# Redesigning a minibinder against ribosome-binding factor A

The target is ribosome-binding factor A from Chloroflexota, a bacterial protein that helps the small ribosomal subunit mature.

Target sequence: MAYRLERLNSLLRHELSDLLRLEVKNPRLSTGLISITEVDIAPDLKYAKVFVSSLGGLEEKDAVLASLRSAAGFLRGELAKNLRMRVVPDLDFQWDESIEHGAHILELLDKVKPPAEK

The starting binder had 70 residues and three helices: SMREFLEKALVETRATLERAIKHYEQAKRLLKEGDPEVSAILPIPKPLENFGKFVIRFSRIHEDVILALQ

In silico complex, binder last:
């Protein structure tokens, strides 16, 4: 079961990423670049947490999430079709807070003097 | 323009990812050796594991920039 969930997580992440890139080319979602950073399918396959981040800095996270949630039915339909899944989990879009937190940690690490290396 | 944005993002995300990978690999090595400066920032294996997850997730953002420029 866990092995199949990891495979499904990867398949969903890749397909969602592809679908969002097509939306960038058709700018109905003029939100900069939206990235799917992780997918976490529940063991019962009823829903999947979909973590998102965006580049551009112009759009509020609430606006990005609202757009994705509005498109959820369309996205589930495309997933079912493209992955040949009989049942596609409900998509629970969440902001990936780890990107901002990790960037802060990176700033702290940059202040640590590196060892003298050649 | 969108292209100019993506080209700038490509340079910036690559640079950020390279620094993050370097620090992550250094932190793993120095944690094994017990470096107090690294331990003050990443004092427990859990925060190091979390930073490793950030590196992976940020690499996916960088990949998306690459693909968007194709």
């Amino acid at each position: 079961m866990a092995y199949r969930l990891e495979r499904l997580n990867s398949l969903l992440r890749h397909e969602l990423s592809d679908l969002l890139r097509l939306e960038v080319k058709n700018p109905r979602l003029s939100t900069g670049l939206i990235s799917i950073t992780e997918v976490d399918i529940a063991p019962d396959l009823k829903y999947a947490k979909v973590f998102v981040s965006s580049l551009g800095g112009l759009e509020e996270k609430d606006a990005v999430l609202a757009s994705l949630r509005s498109a959820a039915g369309f996205l589930r339909g495309e997933l079912a079709k493209n992955l040949r899944m009989r049942v596609v989990p409900d998509l629970d879009f969440q902001w990936d807070e780890s990107i901002e937190h990790g960037a802060h940690i990176l700033e702290l690490l940059d202040k640590v003097k590196p060892p003298a290396e050649k | 323009s969108m292209r100019e944005f993506l080209e700038k993002a490509l340079v910036e995300t690559r640079a950020t990812l390279e620094r993050a990978i370097k620090h992550y690999e250094q932190a793993k090595r120095l944690l094994k050796e017990g470096d107090p400066e690294v331990s003050a920032i990443l004092p427990i294996p859990k925060p190091l594991e979390n930073f490793g997850k950030f590196v992976i997730r940020f690499s996916r953002i960088h990949e998306d920039v690459i693909l968007a420029l194709q």

The site spans the target's helical residues R13 and R21, strands carrying L33, S35, T37, E38 and L55, and the stretch from D96 to P115, much of it helical.

All structures and outcomes here were computed, and no affinity was measured. Each variant was made from, and compared with, the best design so far. Mutations always refer to the binder.

## 1. F51→G + L67→D

Computed binding fell sharply with F51→G + L67→D, and no reliable complex was predicted. In the binder's third helix, F51 had rested against target I105, L106 and L109, and L67 against target R21. Glycine removes the ring and destabilizes helices, making it the likelier cause, though the pair was not separated.

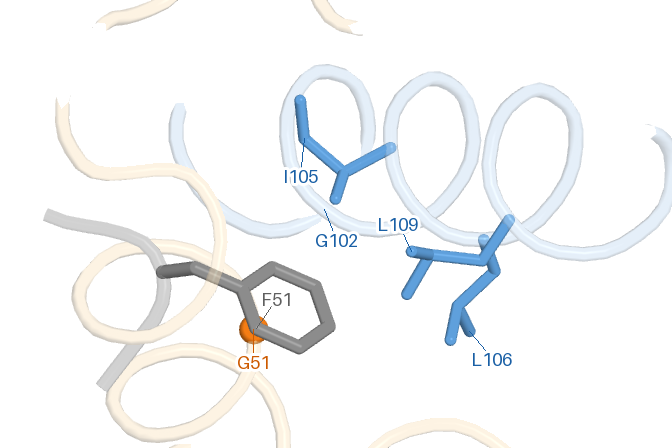
F51→G beside target G102, I105, L106 and L109, with the old side chain gray, the new one orange and target residues blue. In every panel, a dashed line is a polar contact in that particular model; only those that persist from model to model count as bonds in the text.

## 2. Q26→H + I61→E

Q26→H + I61→E sent computed binding far down, leaving no trustworthy pose. Q26, in the first helix, had only grazed target P114 and P115. I61, in the third, had nestled against target T37, L55 and I99, where burying a charge would probably be costly.

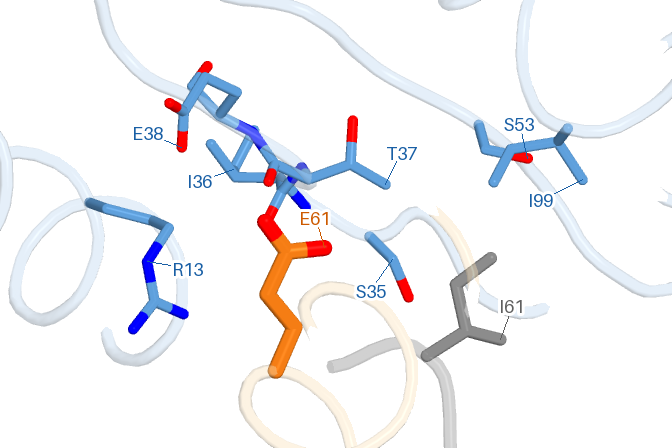
I61→E, laid onto the earlier design's pose, near target S35, T37, E38 and I99.

## 3. I61→K + A68→Q

Computed binding dropped steeply for I61→K + A68→Q. The lysine hydrogen-bonded to target S53 and the S54 backbone, but lost target T37 and I99. Position 68, near the binder's end, still only brushed target R21 and L33. Polar bonds apparently could not replace isoleucine's packing.

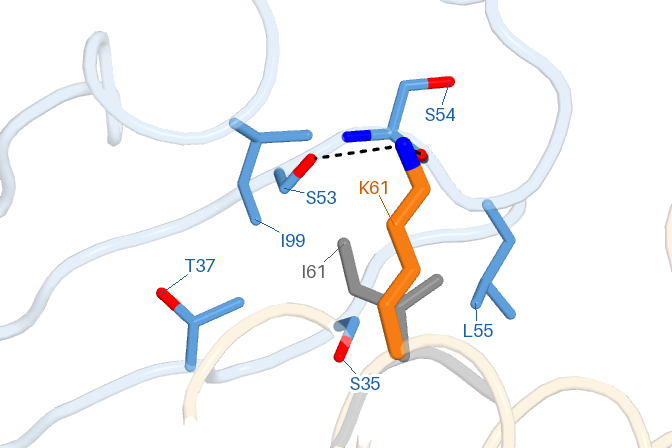
I61→K among target S35, T37, S53, S54, L55 and I99.

## 4. R57→K + L67→E

R57→K + L67→E left computed binding about level and was not kept. In the third helix, lysine preserved arginine's salt bridge to target D96 and hydrogen bond to target S98. It also took over a bridge to target E38 from binder R60. Glutamate still lay against target R21, so both replacements seem to have filled the old roles.

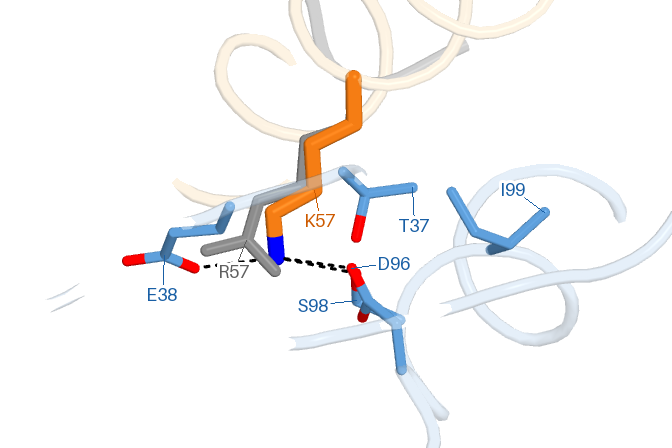
R57→K with target T37, E38, D96, S98 and I99.

## 5. L6→Q + L67→W

With L6→Q + L67→W, computed binding went down a long way. Tryptophan stayed against target R21, while position 6, in the first helix, lost a faint touch on target L33. These contacts hardly explain the fall, although a polar glutamine may have disturbed the binder's own packing.

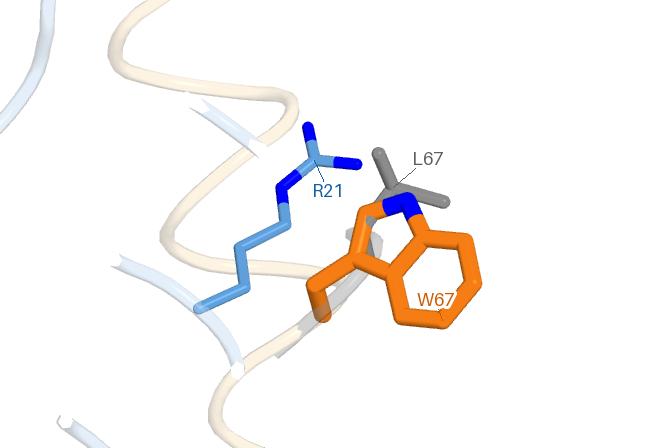
L67→W beside target R21.

## 6. R19→M + A68→G

R19→M + A68→G lowered computed binding. Methionine, in the first helix, kept the contact with target L106 but could not form arginine's salt bridge to target D110. Glycine may also have loosened the third helix, where binder V65 lost target L33. Either could be responsible.

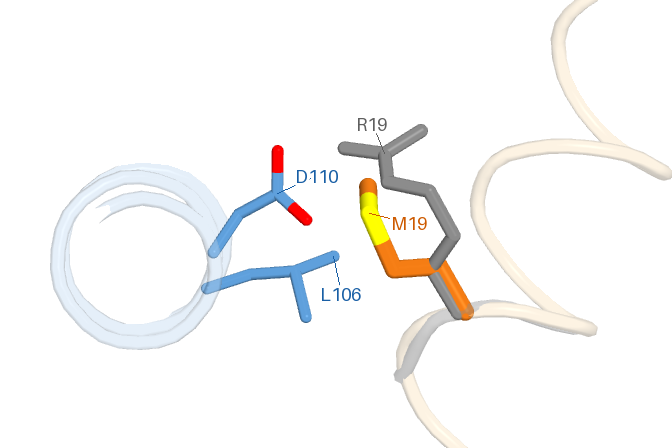
R19→M next to target L106 and D110.

## 7. R60→H + A68→S

Computed binding went up with R60→H + A68→S, which became the best design so far. R60, in the third helix, had bridged to target E38 but sat near the like-charged target R13. Histidine gave up that bridge, hydrogen-bonded to R13 and kept the bond to the target's T37 backbone. Binder E63 also gained a salt bridge to R13. Serine's contacts stayed marginal, so relief of repulsion is a plausible reason, though neither mutation was tested alone.

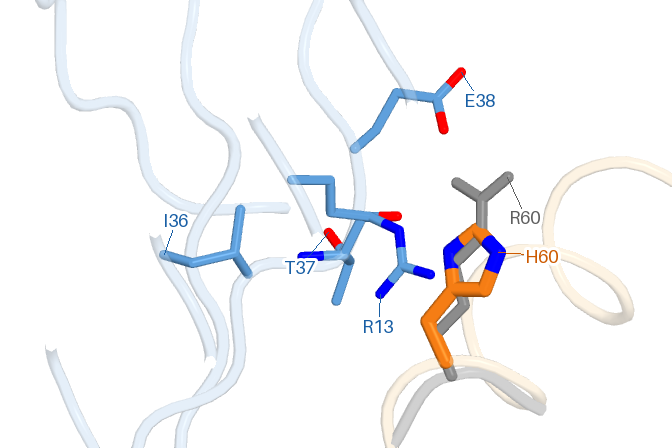
R60→H with target R13, I36, T37 and E38.

## 8. F58→M + L67→A

F58→M + L67→A brought computed binding down. Methionine, in the third helix, packed more closely on target I99, and alanine still met target R21. However, binder H60 lost its hydrogen bond to target R13, and binder V65 left target L33. The smaller side chains may have altered how the helix sat.

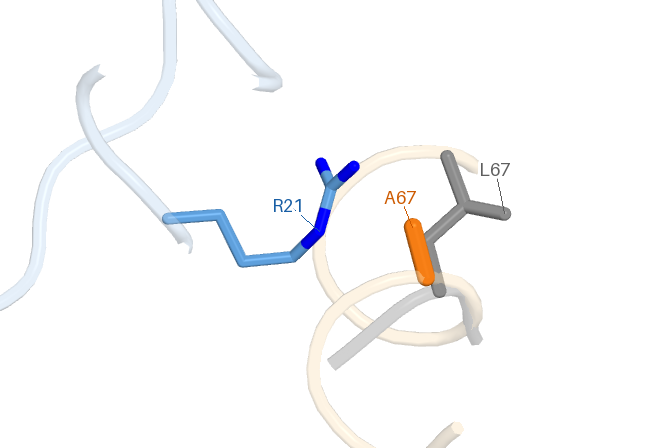
L67→A beside target R21.

## 9. I61→T

On its own, I61→T cut computed binding heavily. Threonine touched target S35 instead of T37 and I99, and the binder shifted, pulling its V65 off target L33. Threonine is branched like isoleucine but smaller and polar, which suggests that this spot needs more nonpolar bulk.

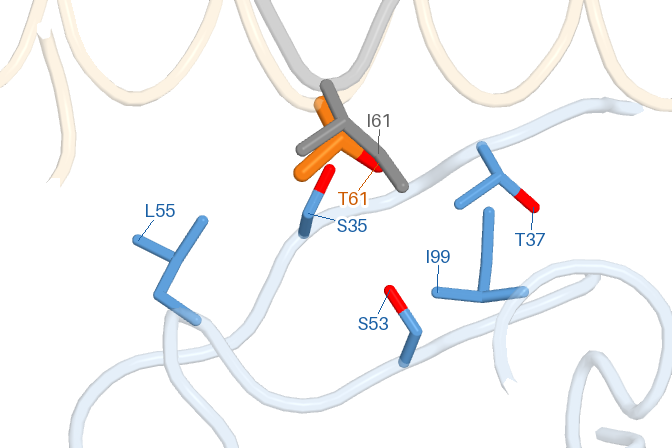
I61→T among target S35, T37, S53, L55 and I99.

## 10. I61→Y

Computed binding also plunged with I61→Y. The ring reached widely, touching target S35, T37, S53, L55 and I99, but binder F54 lost its hold on target I99 and A103. Tyrosine was probably too large, gaining contacts at a neighbor's expense.

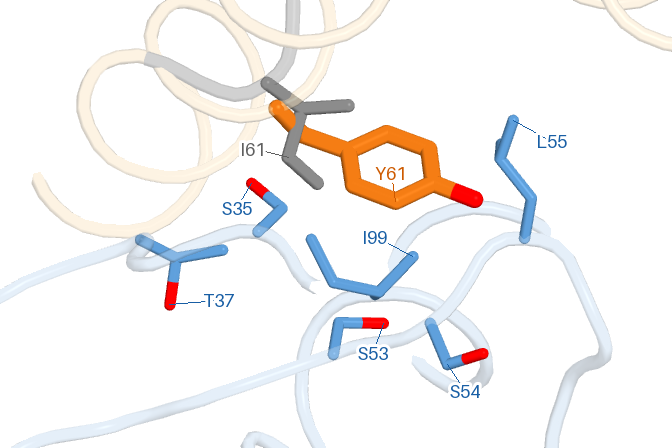
I61→Y among target S35, T37, S53, S54, L55 and I99.

## 11. H23→R

H23→R raised computed binding and was carried forward alongside H60 and S68. In the first helix, histidine had packed on target L106 and L109 and hydrogen-bonded to target D110. Arginine kept that packing and made a salt bridge to D110. Binder A27 also reached target L109, and binder E37 and V38 reached target V112. A long chain with a positive tip seems to suit leucines bordered by an acid.

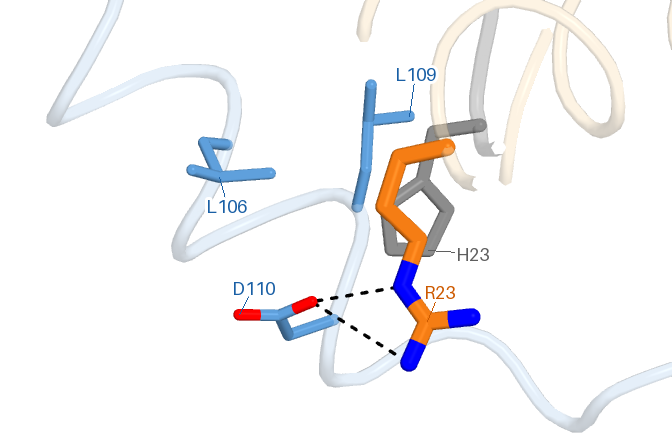
H23→R against target L106, L109 and D110.

## 12. P47→D

Computed binding was essentially unchanged by P47→D, which was not retained. Neither residue, at the start of the third helix, made lasting contact with the target, which likely explains the indifference.

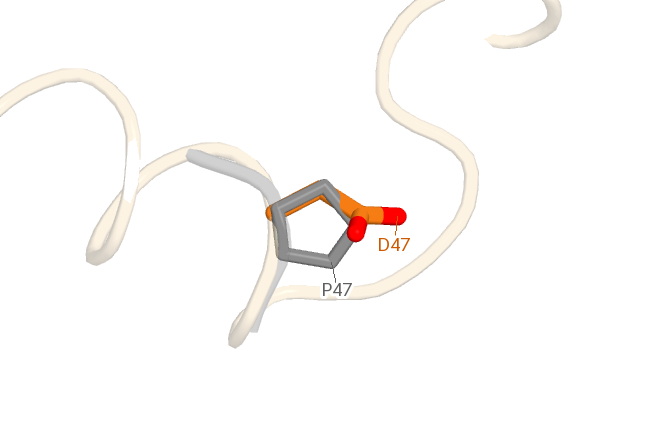
P47→D, with no target residue near enough to draw.

## 13. D35→S + H60→N

D35→S + H60→N produced a large fall in computed binding. The loop residue D35 had only skimmed target V112, and serine lost that touch. Asparagine kept the bond to the target's T37 backbone but lacked histidine's bond to target R13. Simply removing positive charge at position 60 may not suffice, though the loop mutation could also have mattered.

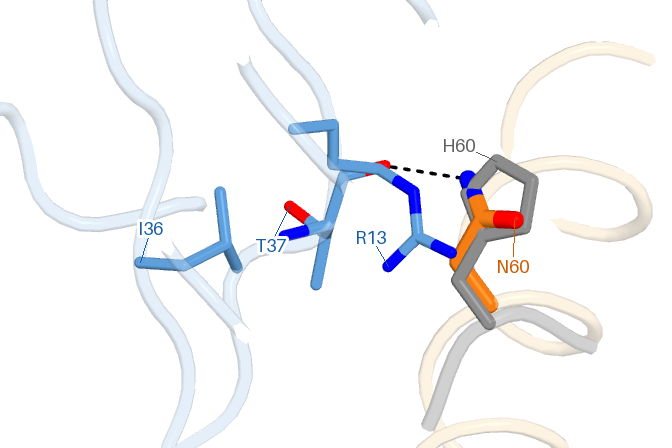
H60→N with target R13, I36 and T37.

## 14. I61→L

After I61→L, computed binding held roughly steady, and isoleucine stayed. Leucine touched target S35 in place of T37, L55 and I99, while binder D64 gained a hydrogen bond to the target's I36 backbone. Threonine had moved similarly and fared much worse, so leucine's size and nonpolar character probably mattered more than its exact partners.

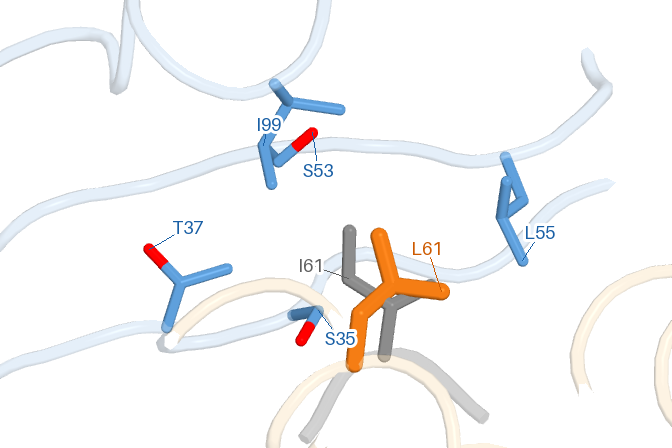
I61→L among target S35, T37, S53, L55 and I99.

## 15. F51→T + D64→P

Computed binding collapsed with F51→T + D64→P, and the complex could not be placed with confidence. Threonine removed the ring covering target G102, I105, L106 and L109. Proline removed a salt bridge to target R21 and a hydrogen bond to target S35, and may have kinked the third helix. Either change could account for the result.

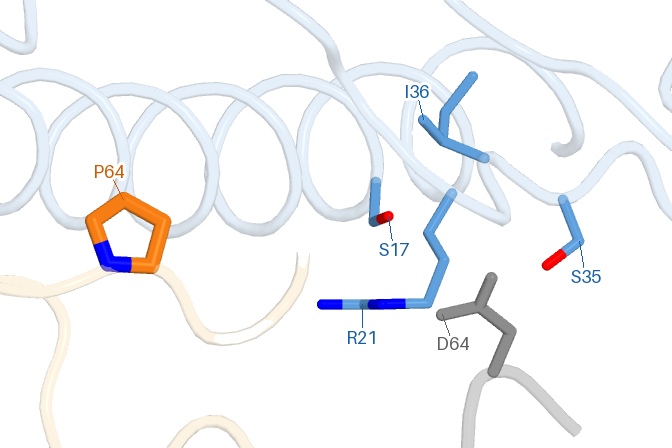
D64→P, laid onto the earlier design's pose, near target S17, R21, S35 and I36.

## 16. A20→L + I61→Y

For A20→L + I61→Y, computed binding went far down, with no dependable pose. A20, in the first helix, had sat against target L106, where leucine might be crowded. Tyrosine had already caused a large drop alone, so this says little about position 20.

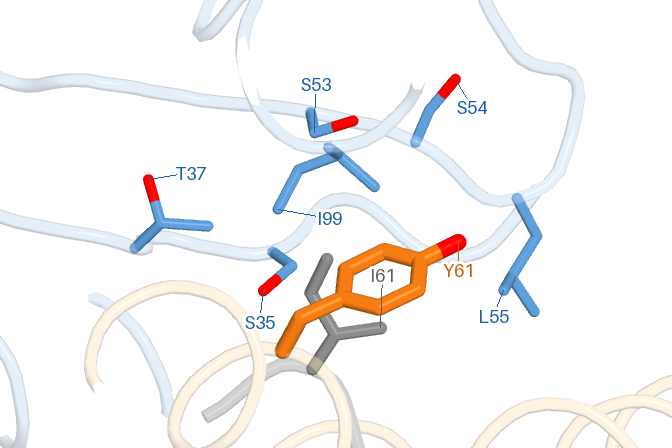
I61→Y near target S35, T37, S53, S54, L55 and I99.

## 17. S68→Y

S68→Y made little difference to computed binding and was not adopted. Where serine had scarcely met the target, tyrosine packed on target R21, V24, L33 and L55 and hydrogen-bonded to the target's I34 backbone. Losses may have offset this, as binder R57 lost its bond to target S98 and binder I61 left target L55.

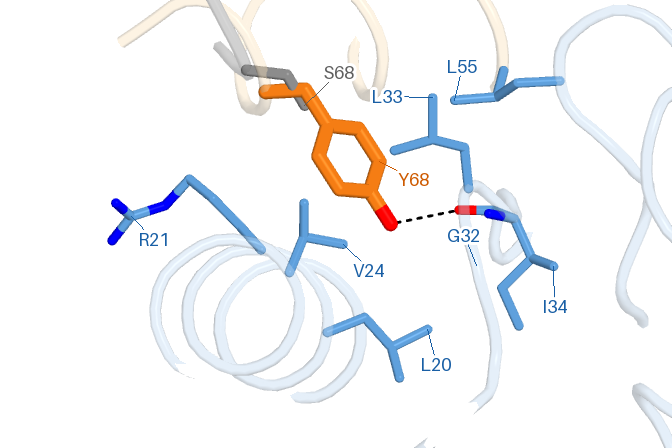
S68→Y with target R21, V24, L33, I34 and L55.

## The resulting design

The best design overall was variant 11, combining H23→R, R60→H and A68→S. Its computed binding was far above the starting design's, and its interface was predicted with confidence.

Final sequence: SMREFLEKALVETRATLERAIKRYEQAKRLLKEGDPEVSAILPIPKPLENFGKFVIRFSHIHEDVILSLQ

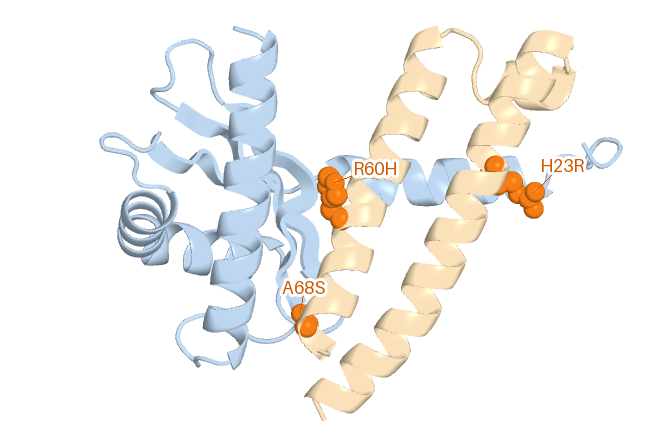
The whole final complex, with the target pale blue, the binder pale orange and side chains that differ from the start as orange spheres.

## What this target wants from a binder

The predictions favor a nonpolar center. Binder position 61, facing target T37, L55 and I99, did best with isoleucine or leucine. Aromatic F51 and F54 covered the target helix from I99 to L109, although F51 was only changed in pairs and F54 never was.

Around that center, they favor matching charges. Binder R23, the only gain traced to a single mutation, joined R19 at target D110. Arginine or lysine at binder position 57 paired with target D96. Opposite target R13 and R21, the predictions favor the binder's H60 and acidic E63 and D64.

They argue against small polar, charged or bulky aromatic residues at binder position 61 and, less directly, against shrinking F51, placing arginine near target R13, or putting glycine or proline within the third helix. Extra contacts alone did not raise computed binding when established ones were lost.